# Designing a nanobody against a DUF4258 domain-containing protein

The target is a DUF4258 domain-containing protein from Ignavibacteria.

Target sequence: MSNFILSEHAKKVITERKIDVKWIDQACRKPDHVDNDKKSINLEHRLKIITDYDNRVLRVVCNVESDPITIVTAFFDRRMKGELK

Starting nanobody, numbered sequentially along the chain: QVQLVESGGGLVQAGDSLTLSCAASGRNIRRYAMGWFRQHPGKEREFVASIYRNIEEAYYADSVKGRFTISRDDVKNMVYLQMNSLKPEDTAVYYCAAAQRWRRYNSPEYYDYWGQGTQVTVSS

A model of the two together, with the target as the first chain:
Amino acid sequence: MSNFILSEHAKKVITERKIDVKWIDQACRKPDHVDNDKKSINLEHRLKIITDYDNRVLRVVCNVESDPITIVTAFFDRRMKGELK
Amino acid sequence: QVQLVESGGGLVQAGDSLTLSCAASGRNIRRYAMGWFRQHPGKEREFVASIYRNIEEAYYADSVKGRFTISRDDVKNMVYLQMNSLKPEDTAVYYCAAAQRWRRYNSPEYYDYWGQGTQVTVSS
Repeated sequence: MSNFILSEHAKKVITERKIDVKWIDQACRKPDHVDNDKKSINLEHRLKIITDYDNRVLRVVCNVESDPITIVTAFFDRRMKGELK
Repeated sequence: QVQLVESGGGLVQAGDSLTLSCAASGRNIRRYAMGWFRQHPGKEREFVASIYRNIEEAYYADSVKGRFTISRDDVKNMVYLQMNSLKPEDTAVYYCAAAQRWRRYNSPEYYDYWGQGTQVTVSS
């Protein structure tokens, strides 16, 4: 399970926010937490502590109704830093 | 809501293998993190194994790693626990559980749905 698809929005966001694709891959393959999206049954949030970036928490929003899964967006969630174990 | 029914428990000898099954109904397990927990007499339920879709590896308690294997069949709506090289310390009631959210550190309070359990007894 090494494949995912980046949406056009995700490609733009990743570049603009300077998110390394390797971090997206880590969050998808070895998340620390997975939560369902509160508004959309088709979306989930994969959270990963990024040790290479000051232990910040990367939140990756994925559409799980496709195979491979589709990355909708990603961002560092400042509220979650220090909150995952 | 999802309903879970475990089966496959029994009395075995140390060193034996046993496969537990968990039949799910009501909802498909693809939408859930699935786990196995066990409860020793007089103790709280403890984590054994968990599996979630599209992640690299299933997770195991250190005490069972290398001996137990969790798997899932989303088409048949089944979860399995293959238990090899069983020890008397594995004697417990085994529970199948489902969660709407997945956590790397699996504890019982994160799981929303539970089966009734199946007894595994390993004699020396």

Every structure and binding effect described here is a computer prediction, not a measurement.

## Step 1: Arg103→Ser/Tyr105→Phe

Both edits lie in the binder's CDR3 loop, where Arg103 rests against target His33 and Tyr105 against target Lys85. The pair leaves the binder's predicted hold about as it was, and neither edit is kept.

Ser103 still touches target His33, while Phe105 reaches target Asp32, Ile49, Leu84 and Lys85. Elsewhere, binder Arg53 loses its bonds to target Glu44 and Arg46, so gains and losses may cancel.

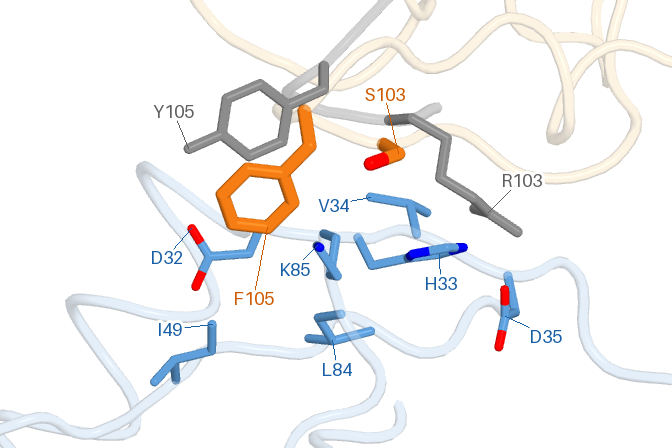
Arg103→Ser/Tyr105→Phe, with old side chains in gray, new ones in orange, and target residues including His33, Leu84 and Lys85 in blue. Dashes in these pictures mark polar contacts in a single prediction; the text counts only contacts that most of the models share.

## Step 2: Arg53→Gly/Tyr105→Gly

In CDR2, Arg53 forms a salt bridge with target Glu44, touches target Val64 and hydrogen-bonds through its backbone to target Arg46. Tyr105 meets target Lys85. The computed effect of removing both side chains is detrimental.

No reliable binding arrangement emerges. Glycine offers little to pack against and makes loops more flexible, which could matter at either site.

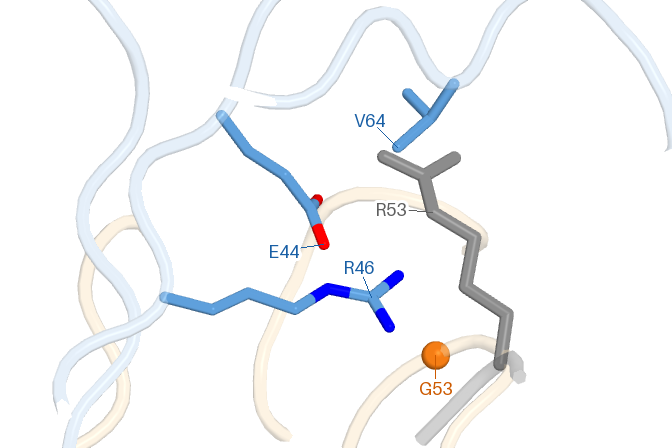
Arg53→Gly beside target Glu44, Arg46 and Val64.

## Step 3: Gln100→Asn/Trp102→Arg

The backbone of CDR3's Gln100 hydrogen-bonds to target Asn36. Trp102 lies along target Pro31 through Val34, pairing backbones with the valine. The predicted consequence for complex formation is a large loss.

The binder cannot be placed with confidence. A flexible, charged arginine is plausibly a poor substitute for a broad aromatic ring, though the shorter residue 100 may contribute.

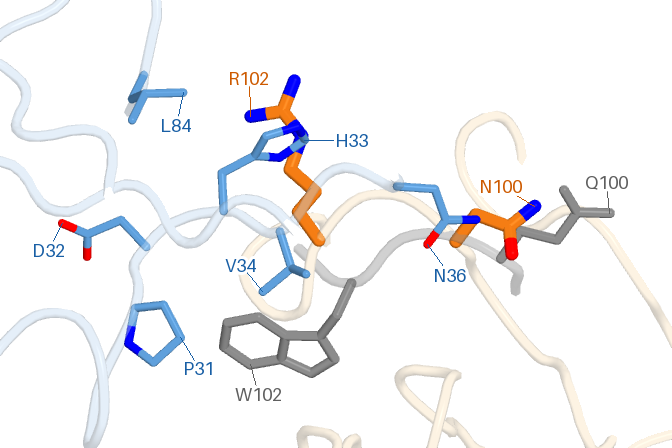
Gln100→Asn/Trp102→Arg with target Pro31 through Val34 and Asn36.

## Step 4: Tyr52→Trp/Arg104→Leu

Tyr52 in CDR2 sits against target Val34 and Glu44, hydrogen-bonding to the latter. Arg104 in CDR3 holds target Asp32 through a salt bridge and a backbone hydrogen bond. Modelled binding deteriorates sharply from the starting design.

No convincing complex results. Tryptophan is bulkier and lacks the hydroxyl, and leucine has no charge, so two target carboxylates may lose their partners.

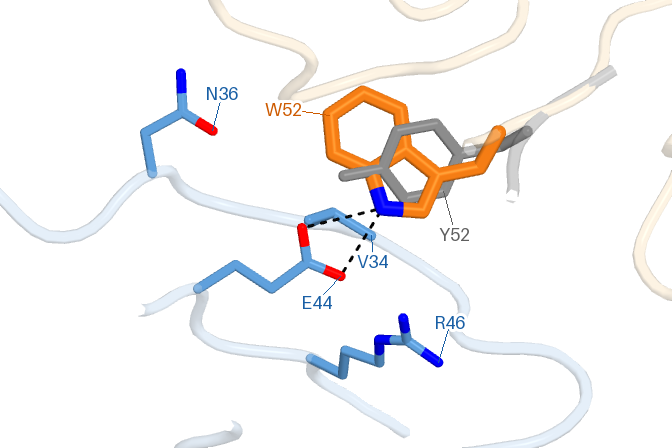
Tyr52→Trp near target Val34, Asn36, Glu44 and Arg46.

## Step 5: Arg31→Lys/Tyr105→Phe

Arg31 in CDR1 leans on target Ile41, hydrogen-bonds to its backbone and pairs with target Glu65. Tyr105 touches target Lys85. These edits leave the predicted hold looser.

The binder's placement is uncertain. Lysine keeps the charge but may be unable to serve two partners as arginine's branched tip does. Phe105 was tolerated in step 1, which points toward position 31 without isolating it.

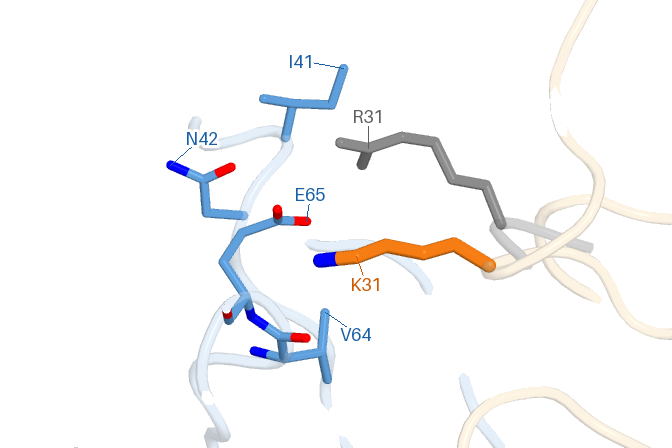
Arg31→Lys laid onto the earlier design's pose, with target Ile41, Asn42, Val64 and Glu65.

## Step 6: Asn54→Trp/Trp102→Tyr

Asn54 in CDR2 touches target Met1, and its backbone bonds to target Arg46. Trp102 covers target Pro31 through Val34. The effect of the edits on binding is predicted to be unfavorable.

There is no dependable structure to inspect. A rigid tryptophan might crowd position 54, while tyrosine at 102 might cover too little of the target strand.

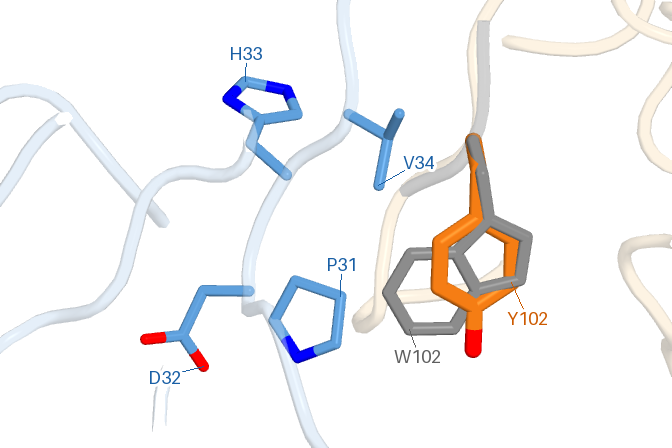
Trp102→Tyr alongside target Pro31, Asp32, His33 and Val34.

## Step 7: Arg101→His/Arg103→Phe

These CDR3 arginines lie against target Asp35 and His33, respectively. Replacing both with rings brings a large computed loss in complex formation.

The binding geometry is unresolved. The loop sheds positive charge beside a strand bearing target Asp32 and Asp35, and the stiffer side chains may also fit poorly.

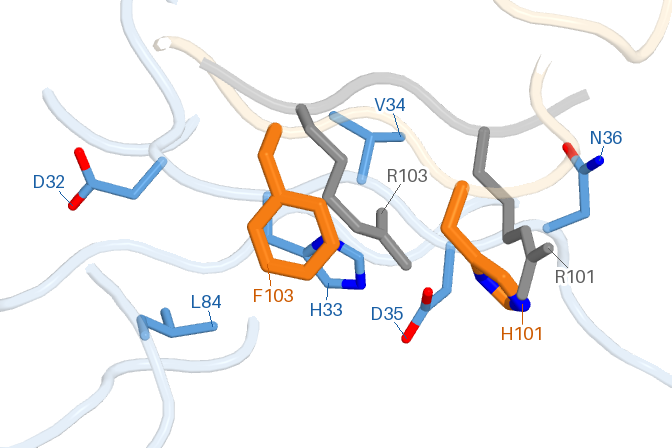
Arg101→His/Arg103→Phe with the target strand from Asp32 to Asn36.

## Step 8: Tyr52→Met/Arg103→Tyr

Binder Tyr52 contacts target Val34 and Glu44, and binder Arg103 contacts target His33. Predicted binding deteriorates greatly, so the starting nanobody remains the best design so far.

No trustworthy pose is found. Methionine cannot reproduce tyrosine's hydrogen bond to target Glu44, and a ring at 103 may be awkward, as it may have been in step 7.

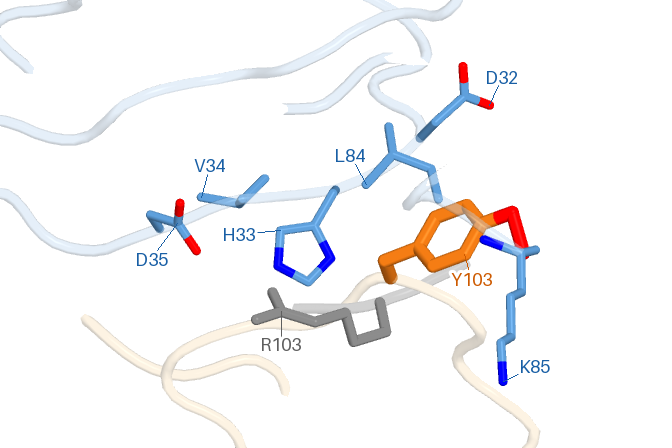
Arg103→Tyr near target His33, Asp35, Leu84 and Lys85.

## Step 9: Asn54→Met/Tyr105→Phe

The side chain of binder Asn54 meets target Met1, and that of Tyr105 meets target Lys85. Making both less polar leaves the predicted hold tighter, and both edits are carried forward.

Met54 keeps the backbone bond to target Arg46 and now nestles against target Ile69. Phe105 stays on target Lys85, and binder Arg53 gains a salt bridge to target Glu65. A flexible hydrophobic chain reaching an isoleucine is a likely benefit, although Met54 is never tested alone.

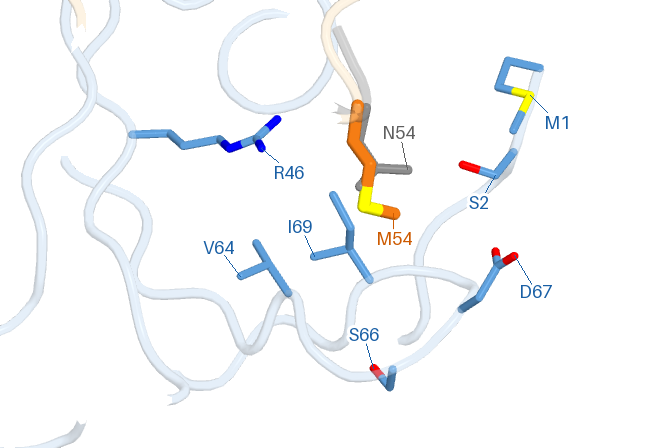
Asn54→Met among target Met1, Arg46, Val64 and Ile69.

## Step 10: Glu56→Asp/Arg103→Ser

Glu56 in CDR2 forms salt bridges with target Arg29 and Lys30. In the current model, binder Arg103 hydrogen-bonds to target His33 and the Val34 backbone, and pairs with target Asp35. The predicted effect of shortening both is favorable. They join Met54 and Phe105 in the best design so far.

Asp56 touches both basic residues and retains a backbone bond and salt bridge to target Arg29. Ser103 hydrogen-bonds to target His33. Binder Phe105 gains target Leu84 and binder Tyr110 gains target His33, while Trp102 withdraws from target Asp32 and His33. Closer packing around the small serine may outweigh the lost salt bridges, but the credit belongs to the pair.

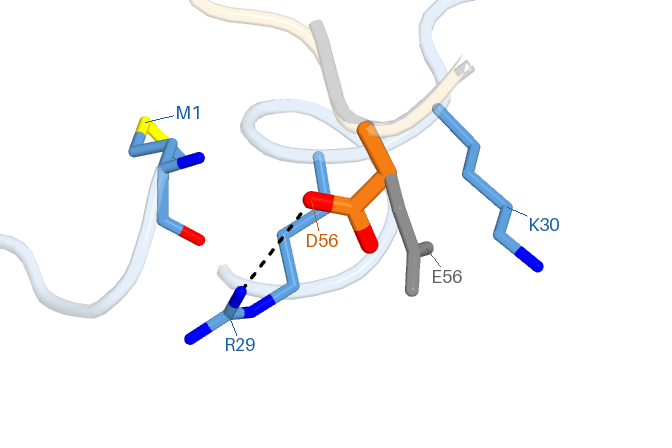
Glu56→Asp with target Met1, Arg29 and Lys30.

## Step 11: Tyr52→Phe/Ser103→Ala

Each edit deletes one hydroxyl: Tyr52 hydrogen-bonds to target Glu44, and Ser103 to target His33. The expected consequence for complex formation is a large loss against the best design so far.

The model settles on no clear pose. Since the shapes barely change, at least one of these hydrogen bonds probably matters.

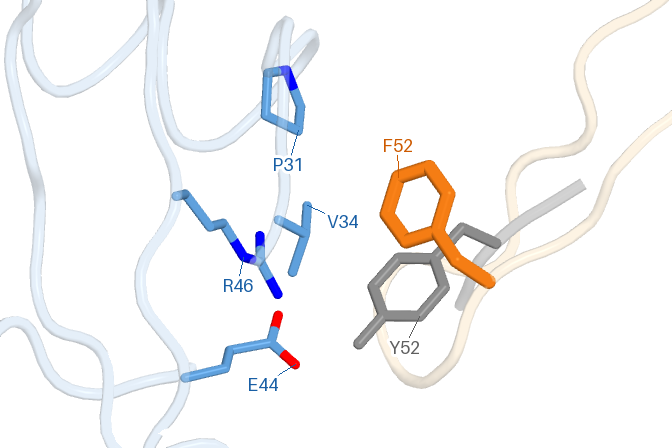
Tyr52→Phe beside target Pro31, Val34, Glu44 and Arg46.

## Step 12: Arg53→Lys/Glu57→Asp

Binder Arg53 engages target Glu44, Arg46 and Val64, whereas Glu57, also in CDR2, only grazes target Lys30. Both charges are preserved, yet predicted binding falls steeply.

The binder shifts, and neither new residue finds a stable partner. Binder Met54 also loses target Arg46 and Ile69, suggesting that arginine's reach and shape may help seat the whole loop.

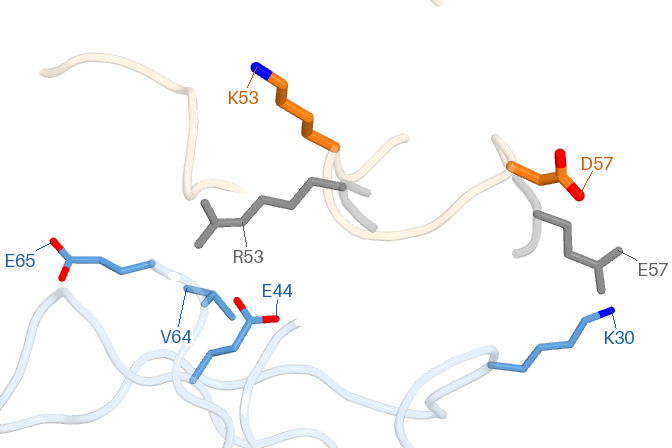
Arg53→Lys/Glu57→Asp with target Lys30, Glu44, Val64 and Glu65.

## Step 13: Arg53→Gly/Asp56→Ser

These CDR2 residues form salt bridges with target Glu44 and Arg29, respectively. The edits leave the modelled hold far looser.

In an altered pose, Gly53 merely brushes target Glu44, Ser56 makes no lasting contact, and binder Tyr52 lets go of target Glu44. New contacts appear, including binder Met54 on target Val64, but apparently cannot replace the charged anchors.

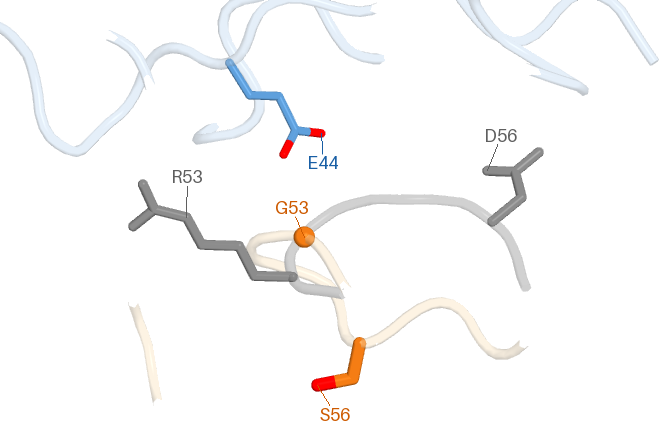
Arg53→Gly/Asp56→Ser and target Glu44, with the old binder laid onto the new pose.

## Step 14: Arg53→Lys/Arg104→Lys

Binder Arg53 pairs with target Glu44, and binder Arg104 with target Asp32. The computed effect of two lysines on binding is strongly detrimental.

No well-defined complex is obtained. Positive charge alone seems insufficient, perhaps because arginine's flat guanidinium group can offer a carboxylate two aligned hydrogen bonds.

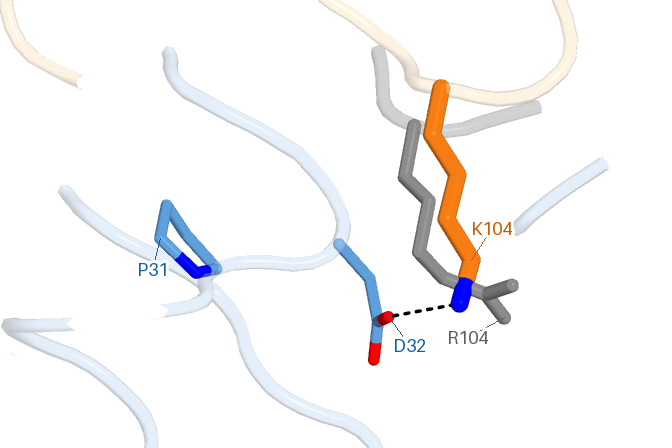
Arg104→Lys next to target Pro31 and Asp32.

## Step 15: Met54→Ser/Ser103→Asn

Binder Met54 rests on target Ile69, and binder Ser103 hydrogen-bonds to target His33. For complex formation, the prediction is a heavy loss.

The pose is too uncertain to read. Serine at 54 is probably too short and polar for the isoleucine, and asparagine at 103 may put its polar groups in the wrong place.

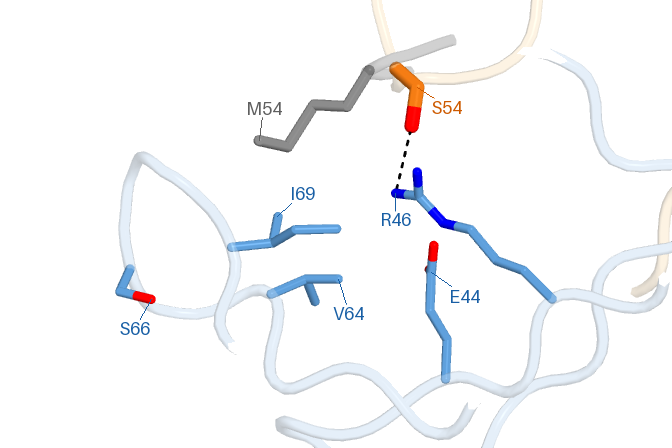
Met54→Ser near target Arg46, Val64 and Ile69.

## Step 16: Tyr52→His/Ser103→Asn

Binder Tyr52 spans target Val34 and Glu44, while Ser103 bonds to target His33. Expected binding deteriorates severely compared with the best design so far.

The binder moves. His52 still hydrogen-bonds to target Glu44 but misses target Val34, and Asn103 has no consistent partner. Backbone bonds to target Arg46 and Asn36 also disappear. Position 52 may need packing as well as a hydrogen bond, though Asn103 could itself explain the loss.

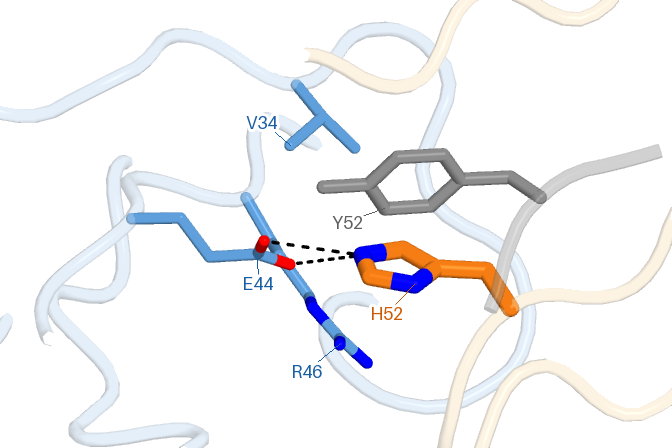
Tyr52→His with target Val34, Glu44 and Arg46.

## Step 17: Ser103→Gly/Phe105→Trp

Both CDR3 residues touch target His33, and Phe105 also reaches target Leu84 and Lys85. The pair leaves the predicted hold much looser.

No credible docking emerges. Glycine gives up the serine hydroxyl and may slacken the loop, while tryptophan may be too large for phenylalanine's niche.

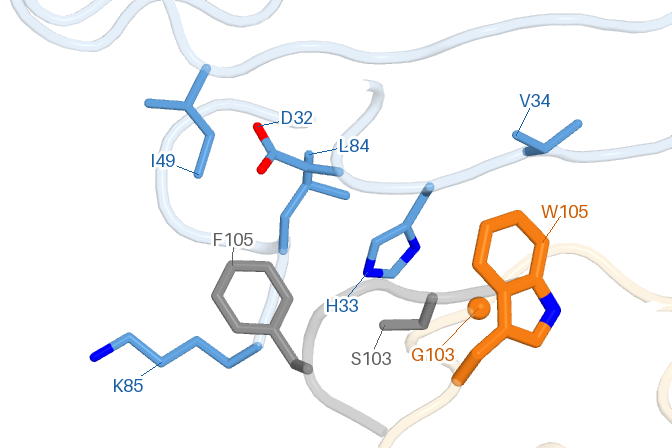
Ser103→Gly/Phe105→Trp laid onto the earlier design's pose, near target His33, Leu84 and Lys85.

## Step 18: Tyr59→Asp/Phe105→Gln

Tyr59 in CDR2 lightly skims target Lys30 and Pro31. Phe105 sits against target His33, Leu84 and Lys85. The predicted effect on binding is highly detrimental, and neither edit is kept.

Gln105 touches target Lys85 and bonds to its backbone, but loses the other two partners. That bond probably cannot repay the lost aromatic packing. Asp59 makes no persistent contact, so its share is hard to judge.

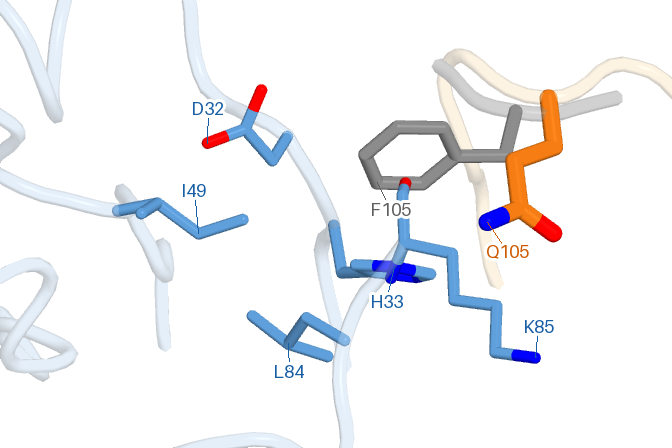
Phe105→Gln among target His33, Ile49, Leu84 and Lys85.

## The final design

The overall best comes from step 10 and carries Asn54→Met/Glu56→Asp/Arg103→Ser/Tyr105→Phe. It is predicted to bind far better than the start, with moderate confidence in the modelled interface.

Final sequence: QVQLVESGGGLVQAGDSLTLSCAASGRNIRRYAMGWFRQHPGKEREFVASIYRMIDEAYYADSVKGRFTISRDDVKNMVYLQMNSLKPEDTAVYYCAAAQRWSRFNSPEYYDYWGQGTQVTVSS

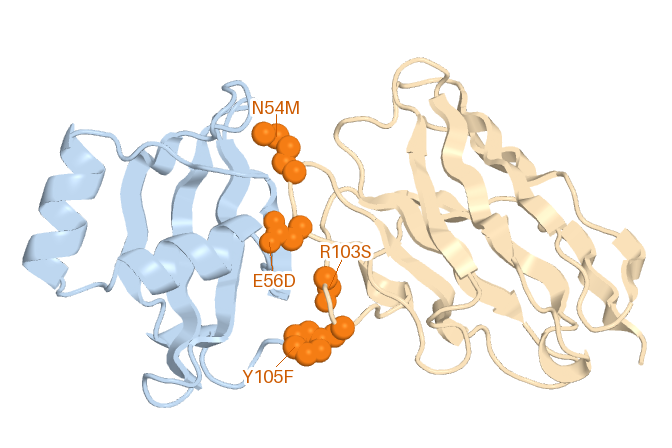
The final complex, with the target in pale blue, the binder in pale orange and the changed side chains as orange spheres.

## What this target wants from a binder

Because edits always come in pairs, preferences at single positions are inferences.

In CDR1 and CDR2, the predictions favor arginine at 31 for target Ile41 and Glu65, and tyrosine at 52 with arginine at 53 around target Glu44. They also favor a flexible hydrophobic methionine at 54 for target Ile69, and a short acidic residue at 56 facing target Arg29.

CDR3 follows the target strand from Asp32 to Asn36, using backbone hydrogen bonds from binder positions 100, 102 and 104. Here the predictions favor arginines at 101 and 104 beside the target's aspartates, a broad tryptophan at 102 over target Pro31 and Val34, and a small hydroxyl-bearing serine at 103 for target His33. Phenylalanine at 105 suits target His33, Leu84 and Lys85.

The predictions discourage glycine at contact positions, rings at 103, tryptophan at 54 or 105, and every tested replacement of binder Tyr52 or Trp102. Even conservative edits deserve caution: each variant with lysine in place of an interface arginine is predicted to bind less well.